# Minibinder design against a bacterial DUF1801 domain-containing protein

Target sequence: MALREIILEFDAEISEAWKYRMPFFLFRQKMFCYLWIDRKTRQPYIGIVEGGKLTHPALIRGSRARMKIIRIEPEKDIPIKTIYNVLEMAQRFYQ

Starting binder, 92 residues: DPNYNPEIQRSLQLLKEVAPIAKKRLAGKSKEVAAKTKKLEEVIKRLENAPSSDKEGRVNLIIDAIGILMSVYELAGGKDKEVKKYINILSQ

Structure prediction before any mutation:
Amino acid sequence: MALREIILEFDAEISEAWKYRMPFFLFRQKMFCYLWIDRKTRQPYIGIVEGGKLTHPALIRGSRARMKIIRIEPEKDIPIKTIYNVLEMAQRFYQ
Amino acid sequence: DPNYNPEIQRSLQLLKEVAPIAKKRLAGKSKEVAAKTKKLEEVIKRLENAPSSDKEGRVNLIIDAIGILMSVYELAGGKDKEVKKYINILSQ
Repeated sequence: MALREIILEFDAEISEAWKYRMPFFLFRQKMFCYLWIDRKTRQPYIGIVEGGKLTHPALIRGSRARMKIIRIEPEKDIPIKTIYNVLEMAQRFYQ
Repeated sequence: DPNYNPEIQRSLQLLKEVAPIAKKRLAGKSKEVAAKTKKLEEVIKRLENAPSSDKEGRVNLIIDAIGILMSVYELAGGKDKEVKKYINILSQ
């Protein structure tokens, strides 16, 4: 809920899409990021579609080739500044 | 079937259509393009064989495959209109 609003407020050109039965966000009509929850850890995370092109301490690749994720600790304040720094970096790969 | 996802199936079908087109038209441009085209085929096969209950894993493979297809297109000169059409549809 709050993560959705944070992402939409980042840039007026971001729009919501329900893709693959997951909440995706589009920037300039292309997949930009998405929200999901790790079913085992119950941690929310933001998937960054072009995350593989970025280097940032908050980004975790895991076993992914293209994407990286930002894990969100559910009991702590949402790290809005960190999220926005990553989204700004990712934005640069979109036309 | 609660695991059926028509969007995943559509993306898989589009990838299966474009991979042989990219192989036929682009792979001969260089050894690098040929290698990435082969990697695209491998990722598509992994997607076909992925457990249907692993929605995030299947979506991750789709997005990986789209990225490889984009690399194939760009490295081959970035001019093939048919492959570009598939990239545009898949990326939306």

The site on this DUF1801 protein combines a loop carrying Tyr20 and Arg21, strands carrying Met22, Phe24, Met31, Tyr34, Trp36 and Tyr45, and another loop running from Arg64 to Met67. The binder's N-terminal loop and first helix gather around target Tyr20, its third helix lies across the strands and the Arg64 loop, and its C-terminus reaches target Lys19 and Met31.

All structures and outcomes here are computed predictions, with no experiment behind them. Each trial edits the incumbent, the best design so far, and is compared with it.

Trial 1. Binder Ile66 to Leu, in the third helix, where the isoleucine only grazes target Met31 and Arg66. The modelled interaction gets weaker. Leucine grazes the same residues, so the contacts offer no explanation, though its different branching may fit the helix's surroundings less well.

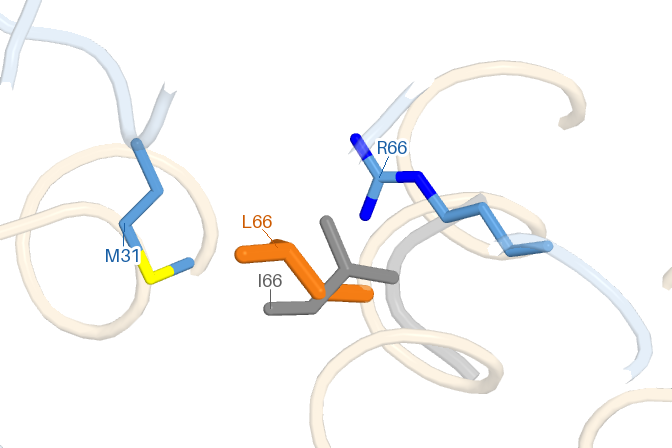
Ile66 to Leu beside target Met31 and Arg66, with the old side chain in gray, the new one in orange and target residues in blue. Each close-up shows one of several predicted models, with close polar atoms joined by dashes; only those that persist from model to model count as bonds in the text.

Trial 2. Binder Gln92 to Trp, at the C-terminus, whose backbone hydrogen-bonds to target Lys19. The edit is predicted to destabilize the complex. The bond survives, but the large indole finds no steady partner and may simply be left exposed.

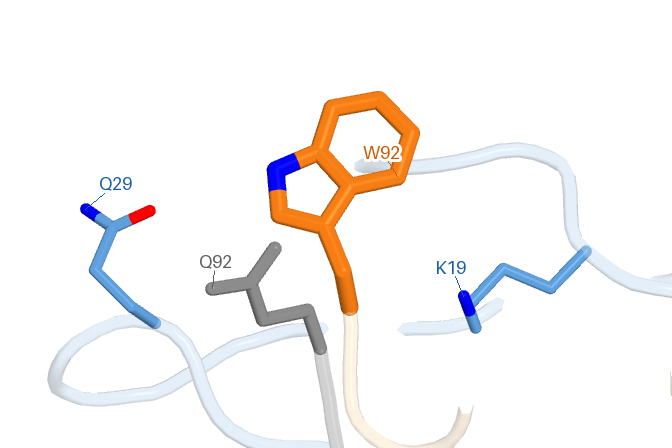
Gln92 to Trp, with target Lys19 and Gln29.

Trial 3. Binder Lys55 to Ile, early in the third helix. The lysine hydrogen-bonds to the backbone of target Arg21 and rests against Met22 and Trp36. The edit is predicted to boost binding and joins the incumbent. Isoleucine only brushes target Tyr20 and Met22, while binder Val59 gains contact with target Phe24, and binder Glu56 and Asn60 let go of target Arg64. A compact nonpolar group probably suits this methionine and aromatic patch better than a charged one.

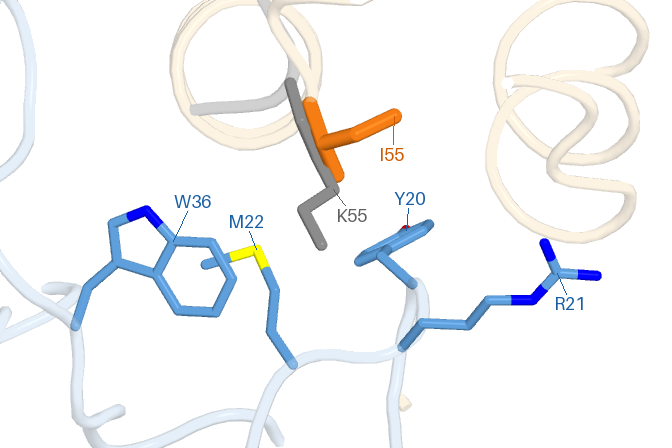
Lys55 to Ile among target Tyr20, Arg21, Met22 and Trp36.

Trial 4. Binder Asn5 to Tyr, in the N-terminal loop. The asparagine leans on target Tyr20 and hydrogen-bonds to its backbone. Predicted binding diminishes. Tyrosine lies against Tyr20 and Arg21 without that bond, and the third helix loses contacts with target Tyr34, Phe24 and Val49. The bulky ring may nudge the whole binder out of position.

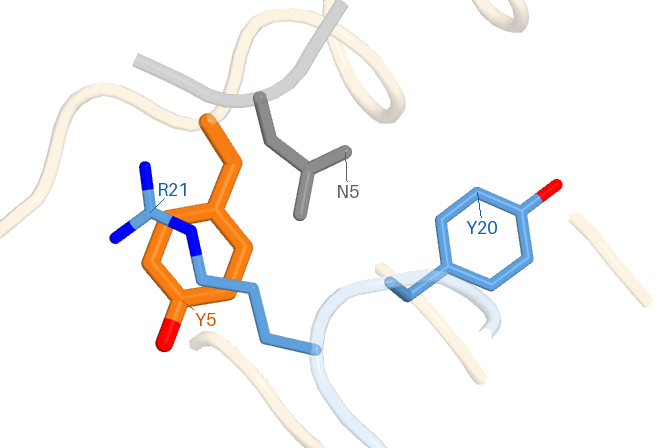
Asn5 to Tyr next to target Tyr20 and Arg21.

Trial 5. Binder Gln92 to Glu changes the charge of the terminal residue, whose backbone bonds to target Lys19. The result is a weaker modelled interaction. That bond persists and binder Asn60 regains target Arg64, but the new carboxylate forms no salt bridge. The contacts leave the decline unexplained.

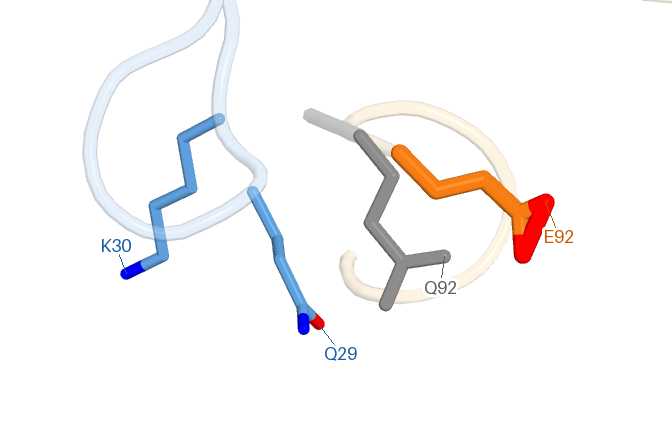
Gln92 to Glu, with target Gln29 and Lys30.

Trial 6. Binder Ile66 to Val shortens the side chain that skims target Met31 and Arg66. This is predicted to stabilize the complex, and Val66 is carried forward. Valine retains only a faint touch on target Arg66. Since leucine fared worse, a small, beta-branched residue may fit best here, although no new contact accounts for the gain.

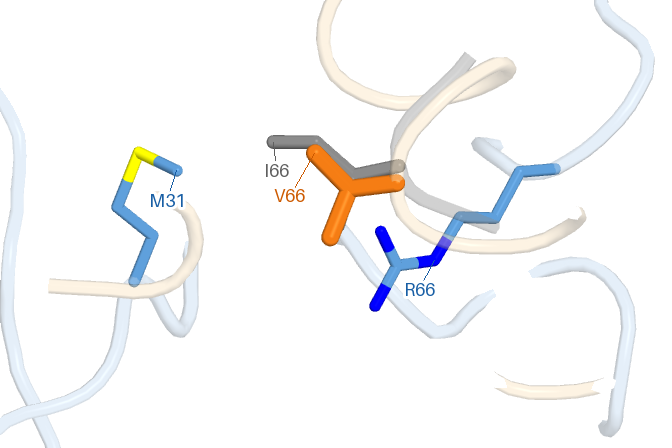
Ile66 to Val near target Met31 and Arg66.

Trial 7. Binder Asp64 to Leu, in the third helix. The aspartate sits against target Ala65 and hydrogen-bonds to the backbone of Arg66. The modelled interaction weakens. Leucine still meets Ala65 but cannot accept a hydrogen bond, which likely leaves the loop's backbone without a polar partner.

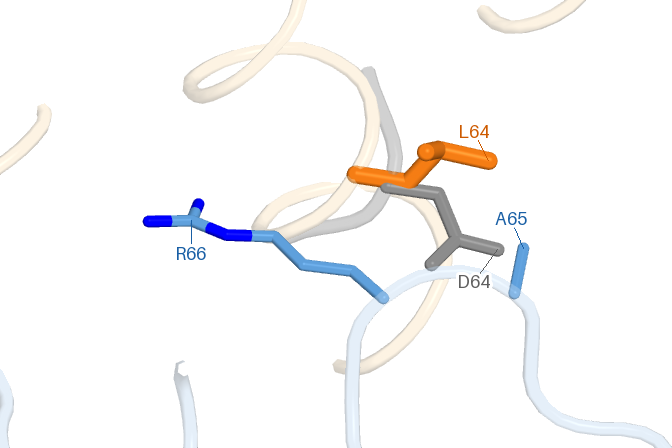
Asp64 to Leu against target Ala65 and Arg66.

Trial 8. Binder Glu56 to Met, also in the third helix. In the incumbent, the glutamate touches target Met22, Tyr34 and Trp36 and hydrogen-bonds to Tyr34 and Tyr45. The edit is predicted to diminish binding. Methionine keeps the nonpolar contacts but loses the hydrogen bonds, and the helix also gives up packing with target Phe24, Val49 and Ala65. The carboxylate probably holds the helix in place through the tyrosine hydroxyls.

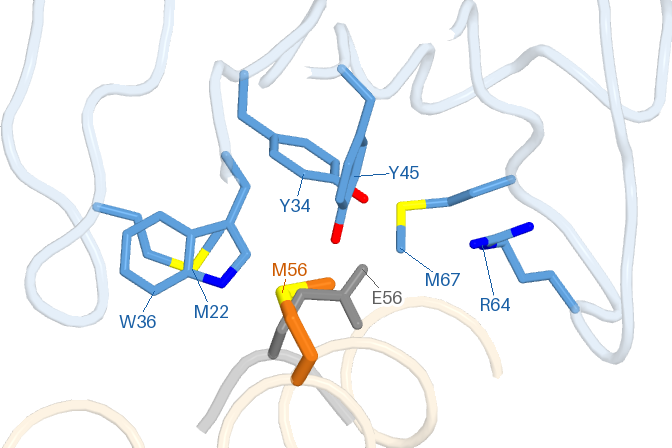
Glu56 to Met amid target Met22, Tyr34, Trp36, Tyr45, Arg64 and Met67.

Trial 9. Binder Asp64 to Tyr replaces the acid that touches target Ala65 and bonds to the Arg66 backbone. The complex is predicted to be strongly destabilized. Tyrosine keeps Ala65 but loses the bond, and binder Ser91 parts from target Lys30; a salt bridge from binder Glu56 to target Arg64 does not compensate. As with leucine, the missing bond is the likely cause, perhaps compounded by bulk.

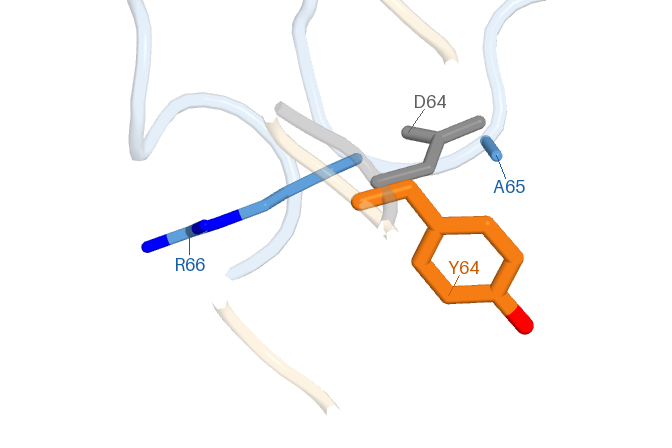
Asp64 to Tyr beside target Ala65 and Arg66.

Trial 10. Binder Ser91 to Gly, at the end of the fourth helix. The serine nestles against target Lys30, and its backbone hydrogen-bonds to the backbone of Met31. The modelled interaction gets much weaker. Glycine only skims target Gln29, Lys30 and Met31, and the bond disappears. Glycine could make that bond chemically, so its flexibility probably lets the helix end fray.

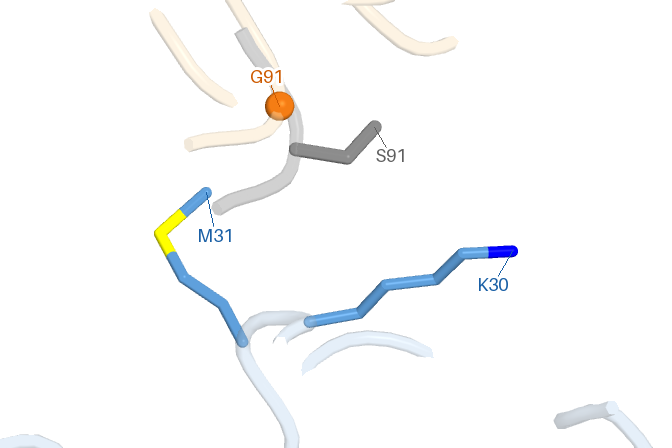
Ser91 to Gly, with target Lys30 and Met31.

Trial 11. Binder Gly67 to Phe, at a third-helix position that hardly reaches target Arg66. Predicted binding falls sharply. The ring meets target Val49, Glu50, Arg66 and Tyr94, but binder Ile63 loses its packing and backbone hydrogen bond with Arg66, and binder Ile8 leaves target Tyr20. Despite its new contacts, the ring seems to act as a wedge.

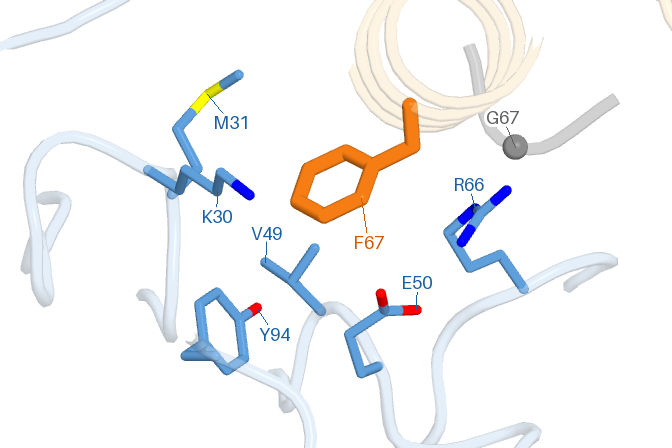
Gly67 to Phe among target Lys30, Met31, Val49, Glu50, Arg66 and Tyr94.

Trial 12. Binder Asp54 to Lys reverses a charge in the loop before the third helix, where the aspartate has no lasting target contact. The modelled interaction is about the same, and the incumbent stays. Lysine comes near the like-charged target Arg39, while binder Glu56 and Asn60 gain hydrogen bonds to target Trp36 and Tyr34. These effects may cancel.

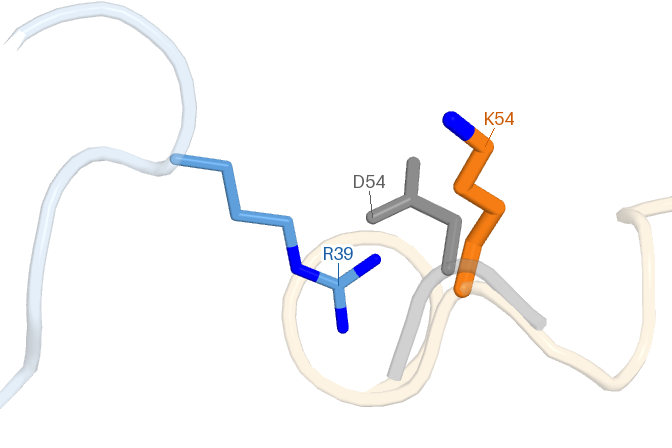
Asp54 to Lys near target Arg39.

Trial 13. Binder Ile21 to Val, at a first-helix position that makes no steady contact with the target. Predicted binding is essentially unchanged, so Ile21 remains. Valine also stays clear of the target, and the binder apparently tolerates losing a methyl group here.

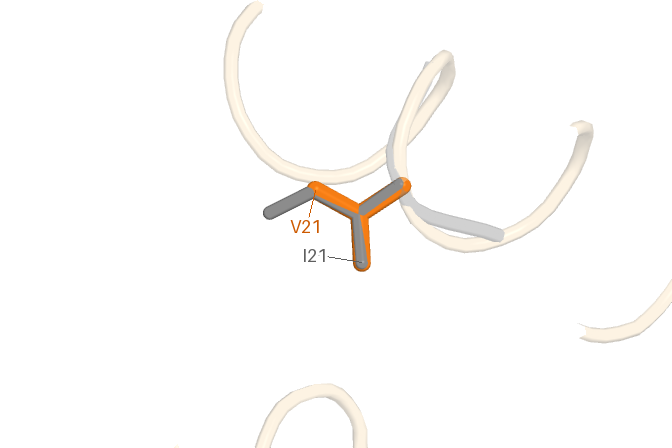
Ile21 to Val, with no target residue close enough to draw.

Trial 14. Binder Asn5 to Asp puts a charge on the residue that touches target Tyr20 and bonds to its backbone. The predicted stability of the complex hardly moves, and the edit is not kept. Aspartate stays against Tyr20 and trades the hydrogen bond for a salt bridge with target Arg21. Binder Glu7 also pairs with target Lys19, while binder Glu56 loses its bond to target Tyr34. The exchange appears roughly even.

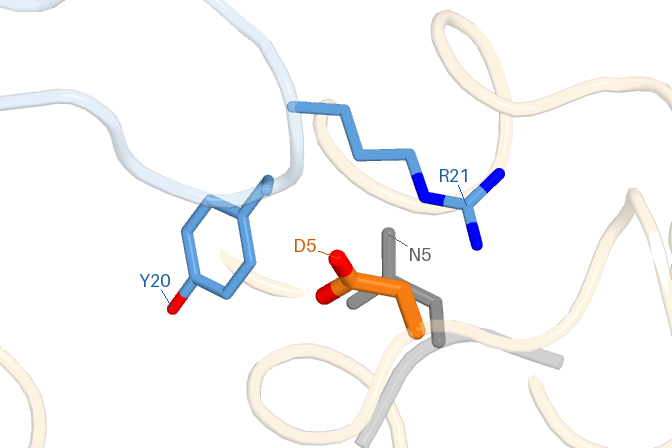
Asn5 to Asp beside target Tyr20 and Arg21.

Trial 15. Binder Gly67 to Asp adds an acid where glycine just brushes target Arg66. The edit is predicted to destabilize the complex. Aspartate does form a salt bridge with Arg66, but binder Ser11 loses its hydrogen bond to target Tyr20 and binder Glu7 its contact with target Lys19. As with phenylalanine, a side chain here seems to disturb the first helix's grip.

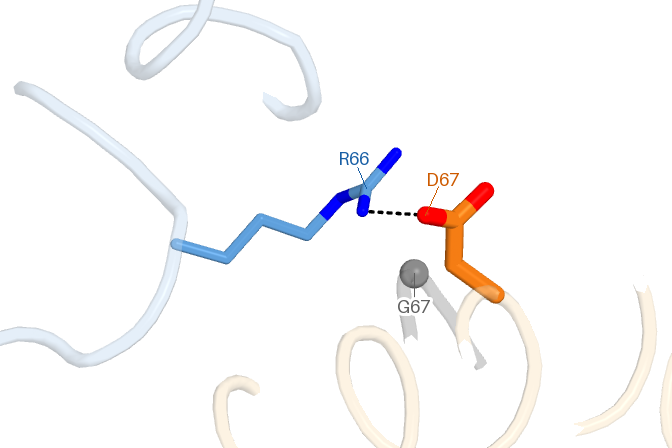
Gly67 to Asp facing target Arg66.

Trial 16. Binder Asn5 to Met removes the amide that lies against target Tyr20 and bonds to its backbone. The modelled interaction holds about level, leaving the incumbent in place. Methionine contacts Tyr20 and Arg21 without a hydrogen bond. Aspartate also did without that bond, so tyrosine's poorer showing more likely reflects its rigid bulk.

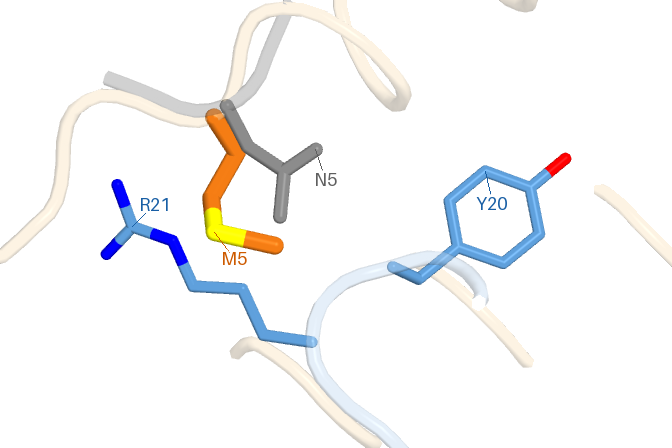
Asn5 to Met alongside target Tyr20 and Arg21.

Trial 17. Binder Ile63 to Gly, in the third helix. The isoleucine presses against target Phe24, Val49, Arg66 and Met67, and its backbone hydrogen-bonds to Arg66. The modelled interaction gets stronger, and this design becomes the incumbent. Glycine scarcely contacts Arg66 and Met67, but binder Glu56 gains packing with target Tyr45 and a salt bridge to target Arg64, and binder Asn60 exchanges its Met67 contact for a hydrogen bond to Tyr34. Removing bulk may let the helix settle into these polar interactions.

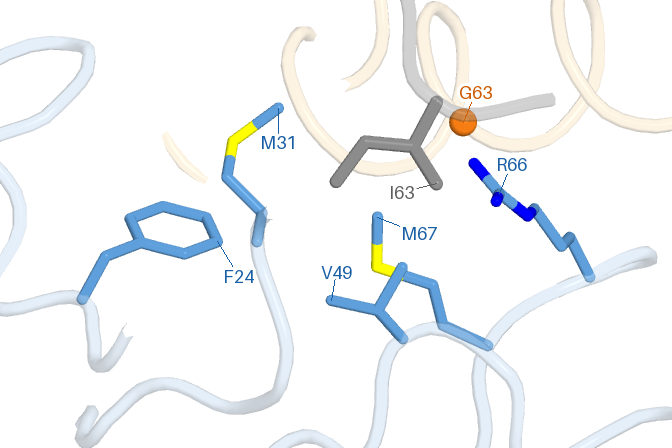
Ile63 to Gly, with target Phe24, Met31, Val49, Arg66 and Met67.

The best design overall carries Lys55 to Ile, Ile66 to Val and Ile63 to Gly. Its interface is confidently modelled, and it is predicted to bind far better than the starting design.

Final sequence: DPNYNPEIQRSLQLLKEVAPIAKKRLAGKSKEVAAKTKKLEEVIKRLENAPSSDIEGRVNLIGDAVGILMSVYELAGGKDKEVKKYINILSQ

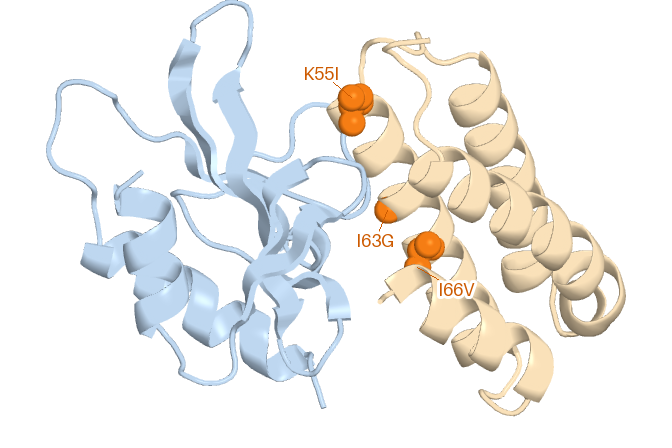
The final complex, with the target in pale blue, the binder in pale orange and side chains that differ from the start as orange spheres.

The predictions favor a third helix with well-placed polar anchors and little bulk nearby. Binder Glu56 should keep its carboxylate for target Tyr34, Tyr45 and Arg64, and binder Asp64 its short acid for the backbone of target Ala65 and Arg66. Nonpolar Ile55 suits target Met22, while glycine is preferred at binder positions 63 and 67 and valine at 66. At the C-terminus, binder Ser91 holds the backbone of target Met31, and Gln92 outperforms tryptophan and glutamate.

Target Tyr20 is surrounded by binder Asn5, Glu7, Ile8, Ser11, Val59 and Ile62. Of these, only position 5 was varied, and it accepts aspartate or methionine. The predictions argue against tyrosine at binder position 5, hydrophobic replacements at 56 or 64, leucine at 66, glycine at 91, and filling the space at 67, even with a side chain that makes a salt bridge.